A lone tyrosine stands among the methionines, valines and charged side chains of a mostly helical patch on our target, the ATP-dependent Clp protease adapter protein ClpS from Clostridiaceae. The structures and binding effects described here are computed predictions, not experimental measurements.

The target sequence: MTQKTVLKQKPQLKIKPPSMYKVIIHNDDYTTMEFVVEVLIKIFEKSAVEATKIMYDVHRRGIGVAGVYVYDIAATKIMQAVKMAESSGFPLKFSMEEE

The starting minibinder, 92 residues long: FAIKDDITDEFFYSPIDTEEEIRAYLSKFGEKVDEAIRVYIANGGGKSKEAREEVIFGQMLLEQAAQRFGKDNPSIHRLIMELYNKLKKALQ

Predicted starting complex, target first:
């Protein structure tokens, strides 16, 4: 036999969808409400209504969810938001948590 | 951050649909606007960060109320803008 008959093996690994991460914004006593809304609109692409609701959640509960993204996007948005806060002199903090 | 949690909770989480409901809501909001201004002035105007931020939040929420409730009703829009302008004047 000059050639082995080999069944083409399909990939057997199920490609797992990427995990999603919540970006969490934290309350502090120094960052202004206007700045929080601005960050949520500009970096997290929220409407004015959504941004104000999230900012209110941060006030009421100590934290709010700024958005849900794949890891690399969440990390990038956090870096952009922290840079914006540092440039404005605010101690605004973010974290991310697997959903 | 807030003009009384009740006003903000009602805006985001309660149905406010009929003109009667909108006017009742804005009447309550108006009482809180007057209270927020009194507190702001009593604390030396902009010297209290908390009092200042309450007034600014009221303005932000009233801007959204104008879009939500005043878009198709000029008398409601006018009522909302009267409250907004009260807060704006207090900050000047």
């Amino acid at each position: 036999m000059t050639q082995k008959t080999v069944l083409k093996q399909k990939p057997q690994l199920k490609i797992k969808p990427p995990s999603m991460y919540k970006v969490i914004i934290h309350n502090d006593d120094y960052t202004t409400m206007e700045f929080v809304v601005e960050v949520l609109i500009k970096i997290f692409e929220k409407s004015a209504v959504e941004a104000t609701k999230i900012m209110y959640d941060v006030h009421r509960r100590g934290i709010g969810v700024a958005g849900v993204y794949v890891y690399d996007i969440a990390a990038t948005k956090i870096m952009q938001a922290v840079k914006m806060a540092e440039s404005s002199g605010f101690p605004l903090k973010f974290s991310m948590e697997e959903e | 951050f807030a003009i009384k949690d009740d006003i903000t909770d009602e805006f985001f989480y309660s149905p406010i649909d009929t003109e009667e409901e909108i006017r009742a809501y804005l009447s309550k909001f108006g009482e809180k606007v007057d209270e927020a201004i009194r507190v702001y002035i009593a604390n030396g105007g902009g010297k209290s960060k908390e009092a200042r931020e309450e007034v600014i939040f009221g303005q932000m929420l009233l801007e959204q109320a104008a879009q939500r409730f005043g878009k198709d009703n000029p008398s409601i829009h006018r009522l909302i803008m009267e409250l907004y302008n009260k807060l704006k004047k207090a900050l000047q």

Every mutation is in the binder, and each variant is built on and compared with the best design so far, the template.

When M60K is applied, binding to the target should weaken. A charge replaces a hydrophobic side chain on binder helix 3, but neither design can be placed reliably on ClpS, so contacts offer no explanation. Met60 stays.

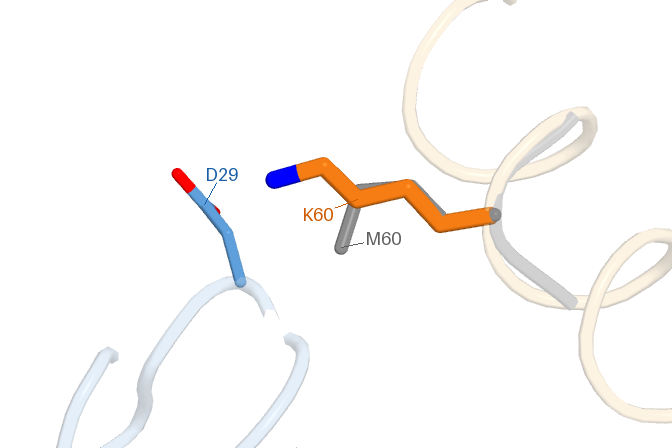
M60K near target Asp29, with the old binder laid onto the new pose, the old side chain gray, the new one orange and the target residue blue. Here and below, any dashes link polar atoms that lie close in one sampled model; only those that persist from model to model count as bonds in the text.

The Q67E variant is predicted to leave this binder better able to bind the target. With an acid replacing an amide on helix 3, the complex gains a credible pose. Glu67 itself makes no stable target contact here, so the cause is unclear. This becomes the template.

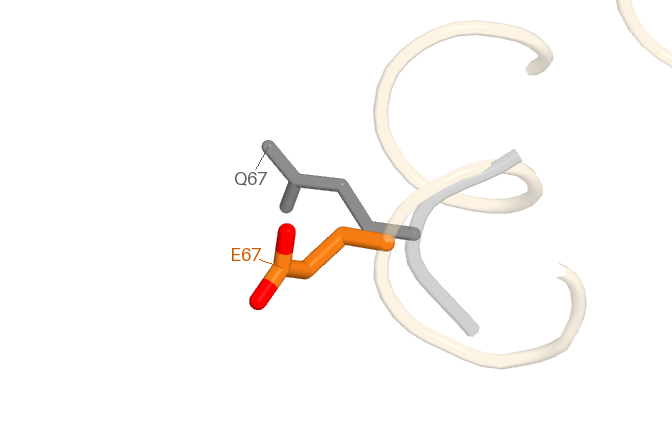
Q67E, with no target residue near enough to draw.

Under K4F, modelled binding is better. On helix 1, Lys4 rests against target His59 and has a backbone hydrogen bond with target Tyr56, whereas Phe4 holds no lasting contact. The benefit may be indirect, since binder Asp5 now meets target Arg60 and binder Met60 settles against target Met33 and Glu34. K4F is kept.

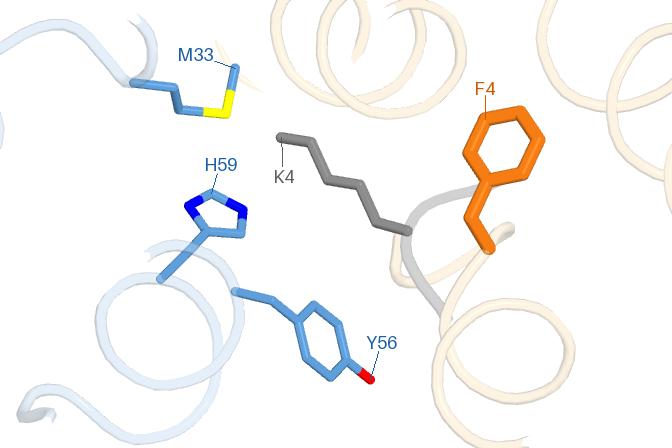
K4F with target Met33, Tyr56 and His59.

Here's what T8L does to this binder: it sharply lowers predicted affinity. Both threonine and leucine reach from helix 1 to target Tyr56, but binder Phe12 shifts from target Thr52 to Val49, binder Asp5 loses its packing against target Arg60, and binder Met60 leaves target Met33. The bulkier leucine may push the helix out of position. Thr8 stays.

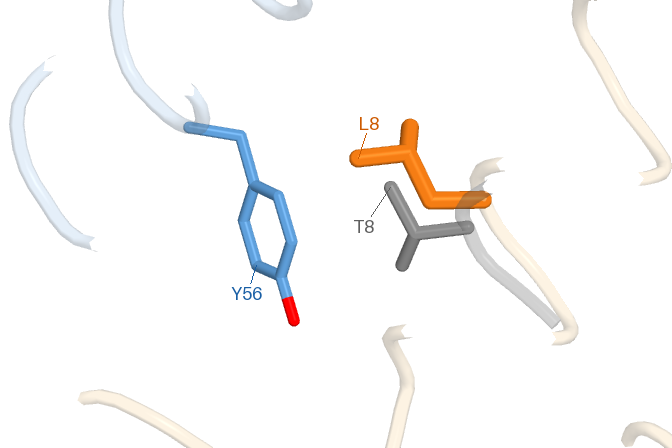
T8L beside target Tyr56.

One would expect D5S+D9E+K49L to bind far more weakly than the template. Ser5 gives up aspartate's salt bridge to target Arg60 and only grazes target Tyr56, while Leu49 on helix 3 loses lysine's hydrogen bond to the backbone of target Asp29. Glu9 forms its own bridge to that arginine, apparently too little compensation. None of the three is kept.

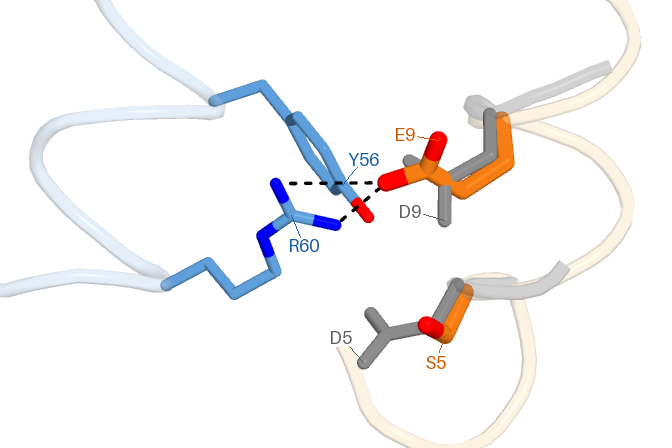
D5S and D9E with target Tyr56 and Arg60.

With M60L applied, the hold on the target should loosen. Methionine lies snugly against target Met33, Glu34 and Met55, and leucine merely brushes them. Both are hydrophobic, so shape probably makes the difference. The template keeps Met60.

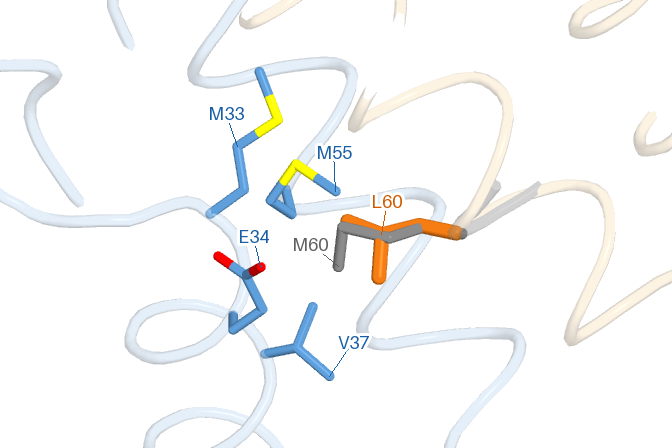
M60L among target Met33, Glu34, Val37 and Met55.

The F12L+Y13R+F57L variant is expected to be far less able to bind, and is discarded. In the template, Phe12 covers target Thr52 and Lys53, Tyr13 leans on that same lysine, and Phe57 on helix 3 spans target Met33, Met55 and Tyr56. Without these rings no reliable pose emerges, suggesting that aromatic packing matters, though no single ring can be blamed.

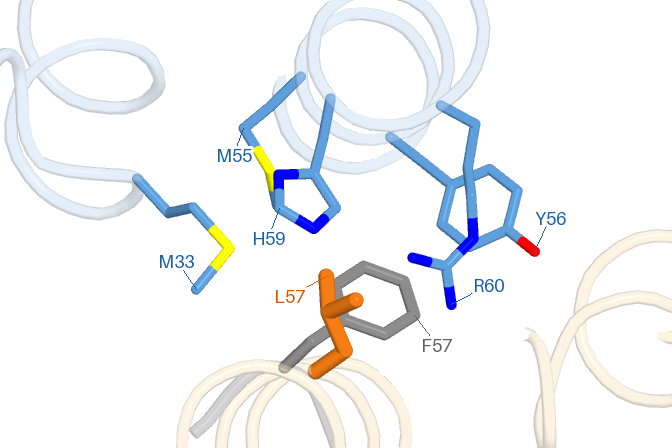
F57L with target Met33, Met55, Tyr56, His59 and Arg60.

Under Y13F+Q64M+K86I, computed binding is much worse, so the template stands. Its Gln64, on helix 3, lies against target Ala48, Val49 and Thr52 and hydrogen-bonds to the valine's backbone, a role methionine is poorly suited to. But Tyr13 also loses its hydroxyl, and Lys86 on helix 4, though without a stable target contact, loses its charge. The pose becomes uncertain and the effects cannot be separated.

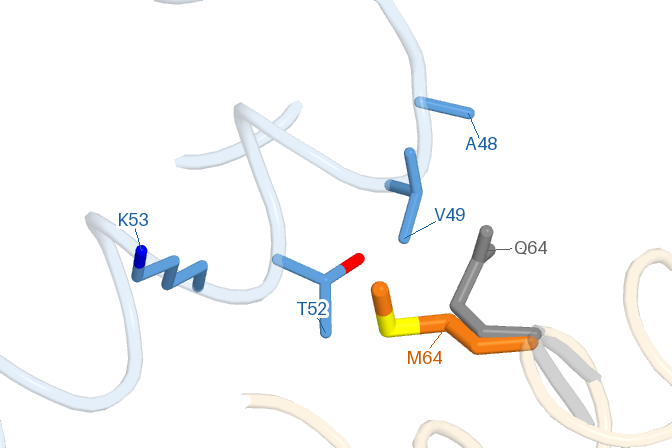
Q64M laid onto the earlier pose, with target Ala48, Val49, Thr52 and Lys53.

What I56N+M60F does is greatly reduce predicted affinity. Binder Ile56 and Met60 sit a turn apart on helix 3, both against target Met33. Making one polar and the other a rigid ring plausibly spoils the fit around that methionine, although there is no dependable pose to inspect. Both mutations are dropped.

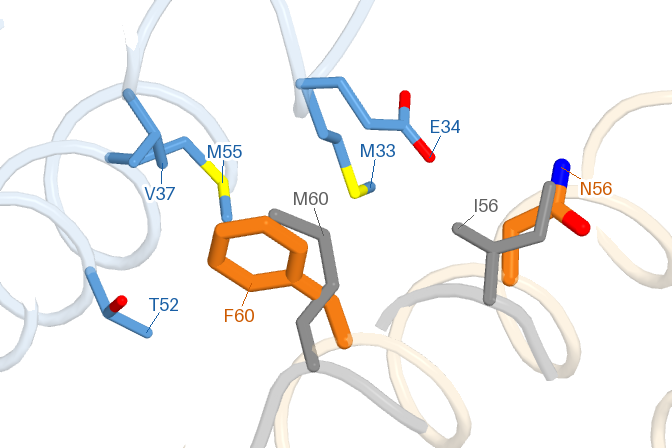
I56N+M60F with target Met33, Glu34, Val37, Thr52 and Met55.

One would expect D9G+Y13F+I56M to bind much less tightly than the template. Binder Asp9 only skims target Tyr56, but glycine could loosen helix 1. The other mutations alter side chains lying against target Lys53 and Met33. No convincing pose survives to distinguish these causes, and the variant is set aside.

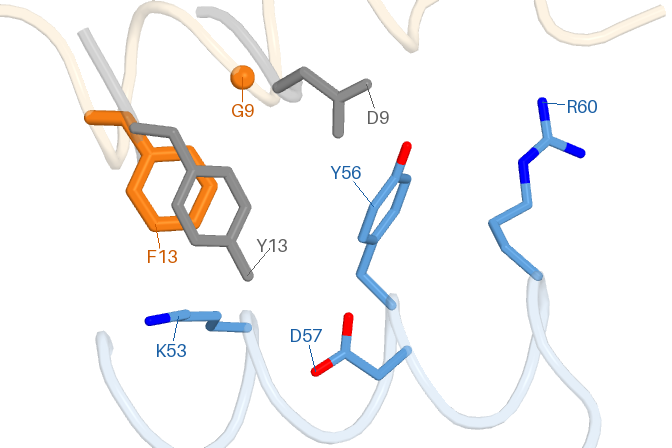
D9G and Y13F with target Lys53, Tyr56, Asp57 and Arg60.

When D9V+Y13N+I56E is applied, binding should weaken severely. Glutamate puts a charge where isoleucine covers target Met33, asparagine removes the ring beside target Lys53, and valine is a modest helix former. Any of these might explain why the binder no longer docks reliably. The template is unchanged.

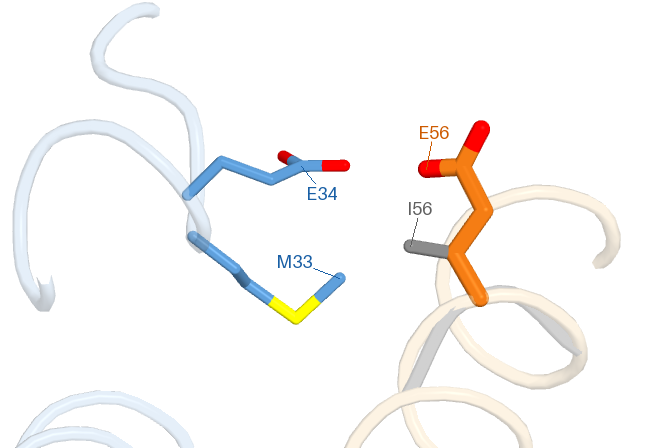
I56E laid onto the earlier pose, beside target Met33 and Glu34.

The D5F+F12Q+F57I variant is predicted to leave the binder far less able to engage ClpS. Phe5 cannot replace aspartate's salt bridge to target Arg60, the rings at binder positions 12 and 57 are gone, and the pose is again undefined. This fits a need for those rings without proving it. Nothing carries forward.

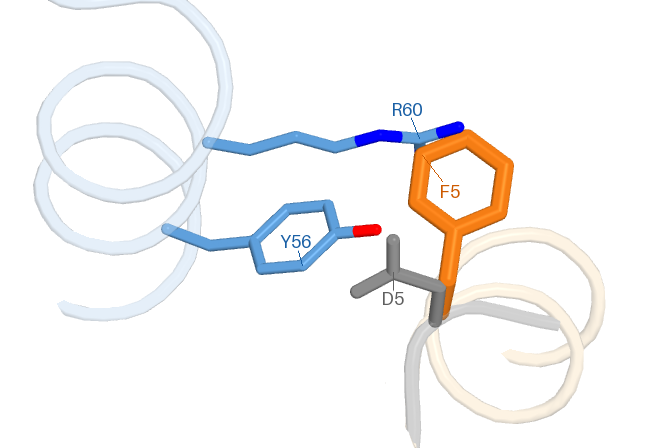
D5F laid onto the earlier pose, with target Tyr56 and Arg60.

Under D9E+Y13N+E53N, predicted binding is better. Glu9 lightly touches target Tyr56 and Arg61, Asn13 only grazes target Lys53, and Asn53 on helix 3 meets target Met33 as the glutamate does. A neutral amide may suit that nonpolar neighbour, but the contacts do not really explain the gain. All three join the template, so binder Tyr13 appears dispensable.

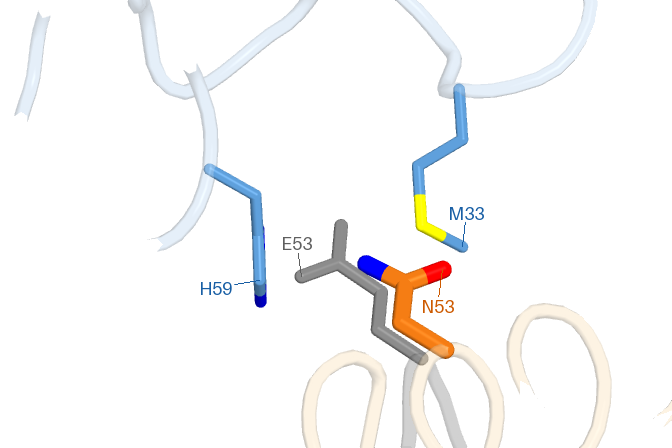
E53N with target Met33 and His59.

As for E9Y, it lowers modelled affinity. Tyrosine finds no stable partner and gives up a negative charge near the target's arginines, which may be the cost. Elsewhere binder Phe12 leaves target Thr52, though binder Asn53 gains target His59. Glu9 stays.

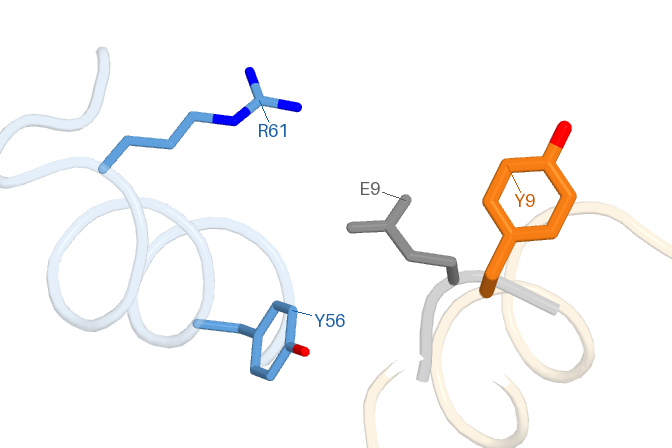
E9Y with target Tyr56 and Arg61.

One would expect M60I+Q64A to bind far more tightly than the template. Ile60 keeps target Met33, Glu34 and Met55 and trades Val37 for Thr52. Ala64 still meets target Val49 and Thr52, without glutamine's hydrogen bond. Binder Phe1 now lies across target Met33, Tyr56 and His59, while binder Asp5 and Lys49 lose their polar links to target Arg60 and Asp29, respectively. Shorter side chains may let helix 3 seat more closely, though neither mutation can take the credit alone. Both are kept.

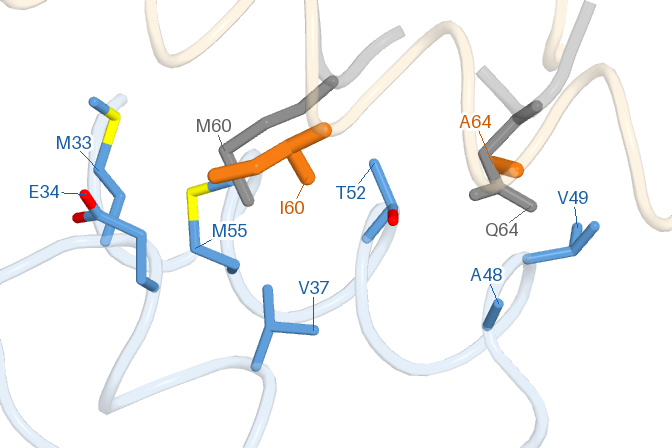
M60I+Q64A with target Met33, Glu34, Val37, Ala48, Val49, Thr52 and Met55.

When F1S+I60F is applied, binding should weaken. Ser1, in the terminal loop, loses the ring's contacts with target Met33, Tyr56 and His59. Phe60 reaches target Val37, but both it and binder Ala64 let go of target Thr52, as though the ring props the helix away. The salt bridge to target Arg60 passes from binder Glu9 to Asp5, and a new one from binder Arg52 to target Glu34 seemingly fails to compensate. The pair is dropped.

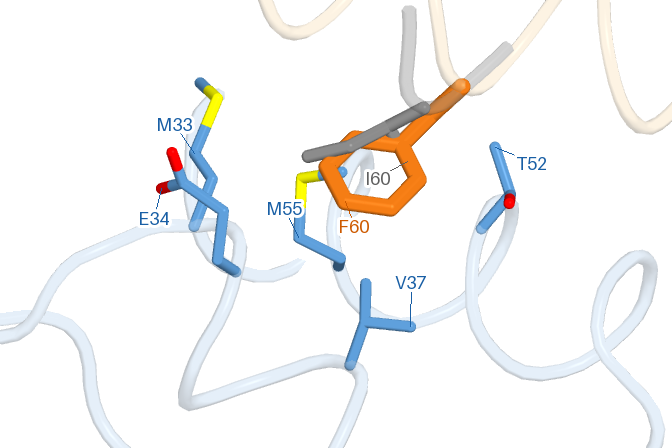
I60F with target Met33, Glu34, Val37, Thr52 and Met55.

The best design overall is therefore K4F+D9E+Y13N+E53N+M60I+Q64A+Q67E, with a confidently modelled interface and far better predicted binding than the start.

Its sequence: FAIFDDITEEFFNSPIDTEEEIRAYLSKFGEKVDEAIRVYIANGGGKSKEARNEVIFGQILLEAAAERFGKDNPSIHRLIMELYNKLKKALQ

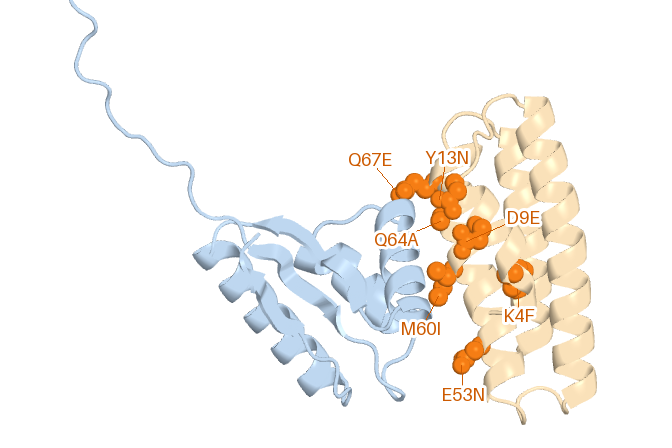
The final complex, with the target pale blue, the binder pale orange and side chains that differ from the start as orange spheres.

Against this target, the predictions favor a closely fitted hydrophobic face on binder helix 3. Ile56, Phe57 and Ile60 gather around target Met33, the latter two also covering target Met55, with neutral Asn53 alongside. Isoleucine at binder position 60 does best paired with a small Ala64 against target Val49 and Thr52. Beyond them, binder Glu67 hydrogen-bonds to target Ser47 and the backbone of target Ala48 and Val49.

From helix 1 and the loop before it, they favor aromatic rings around a polar middle. Binder Phe1 covers target Met33, Tyr56 and His59, binder Phe11 meets target Val49, and binder Phe12 spans target Thr52 and Lys53. The binder's compact Thr8 and hydrogen-bonding Asp5 and Glu9 surround target Tyr56, with one acid bridging to target Arg60.

The predictions argue against leucine at binder position 8, tyrosine at 9, and leucine or lysine at 60. Less certainly, because these mutations come only in combinations, they also disfavor phenylalanine at 60, a polar residue at 56, and removing the rings at 1, 12 and 57.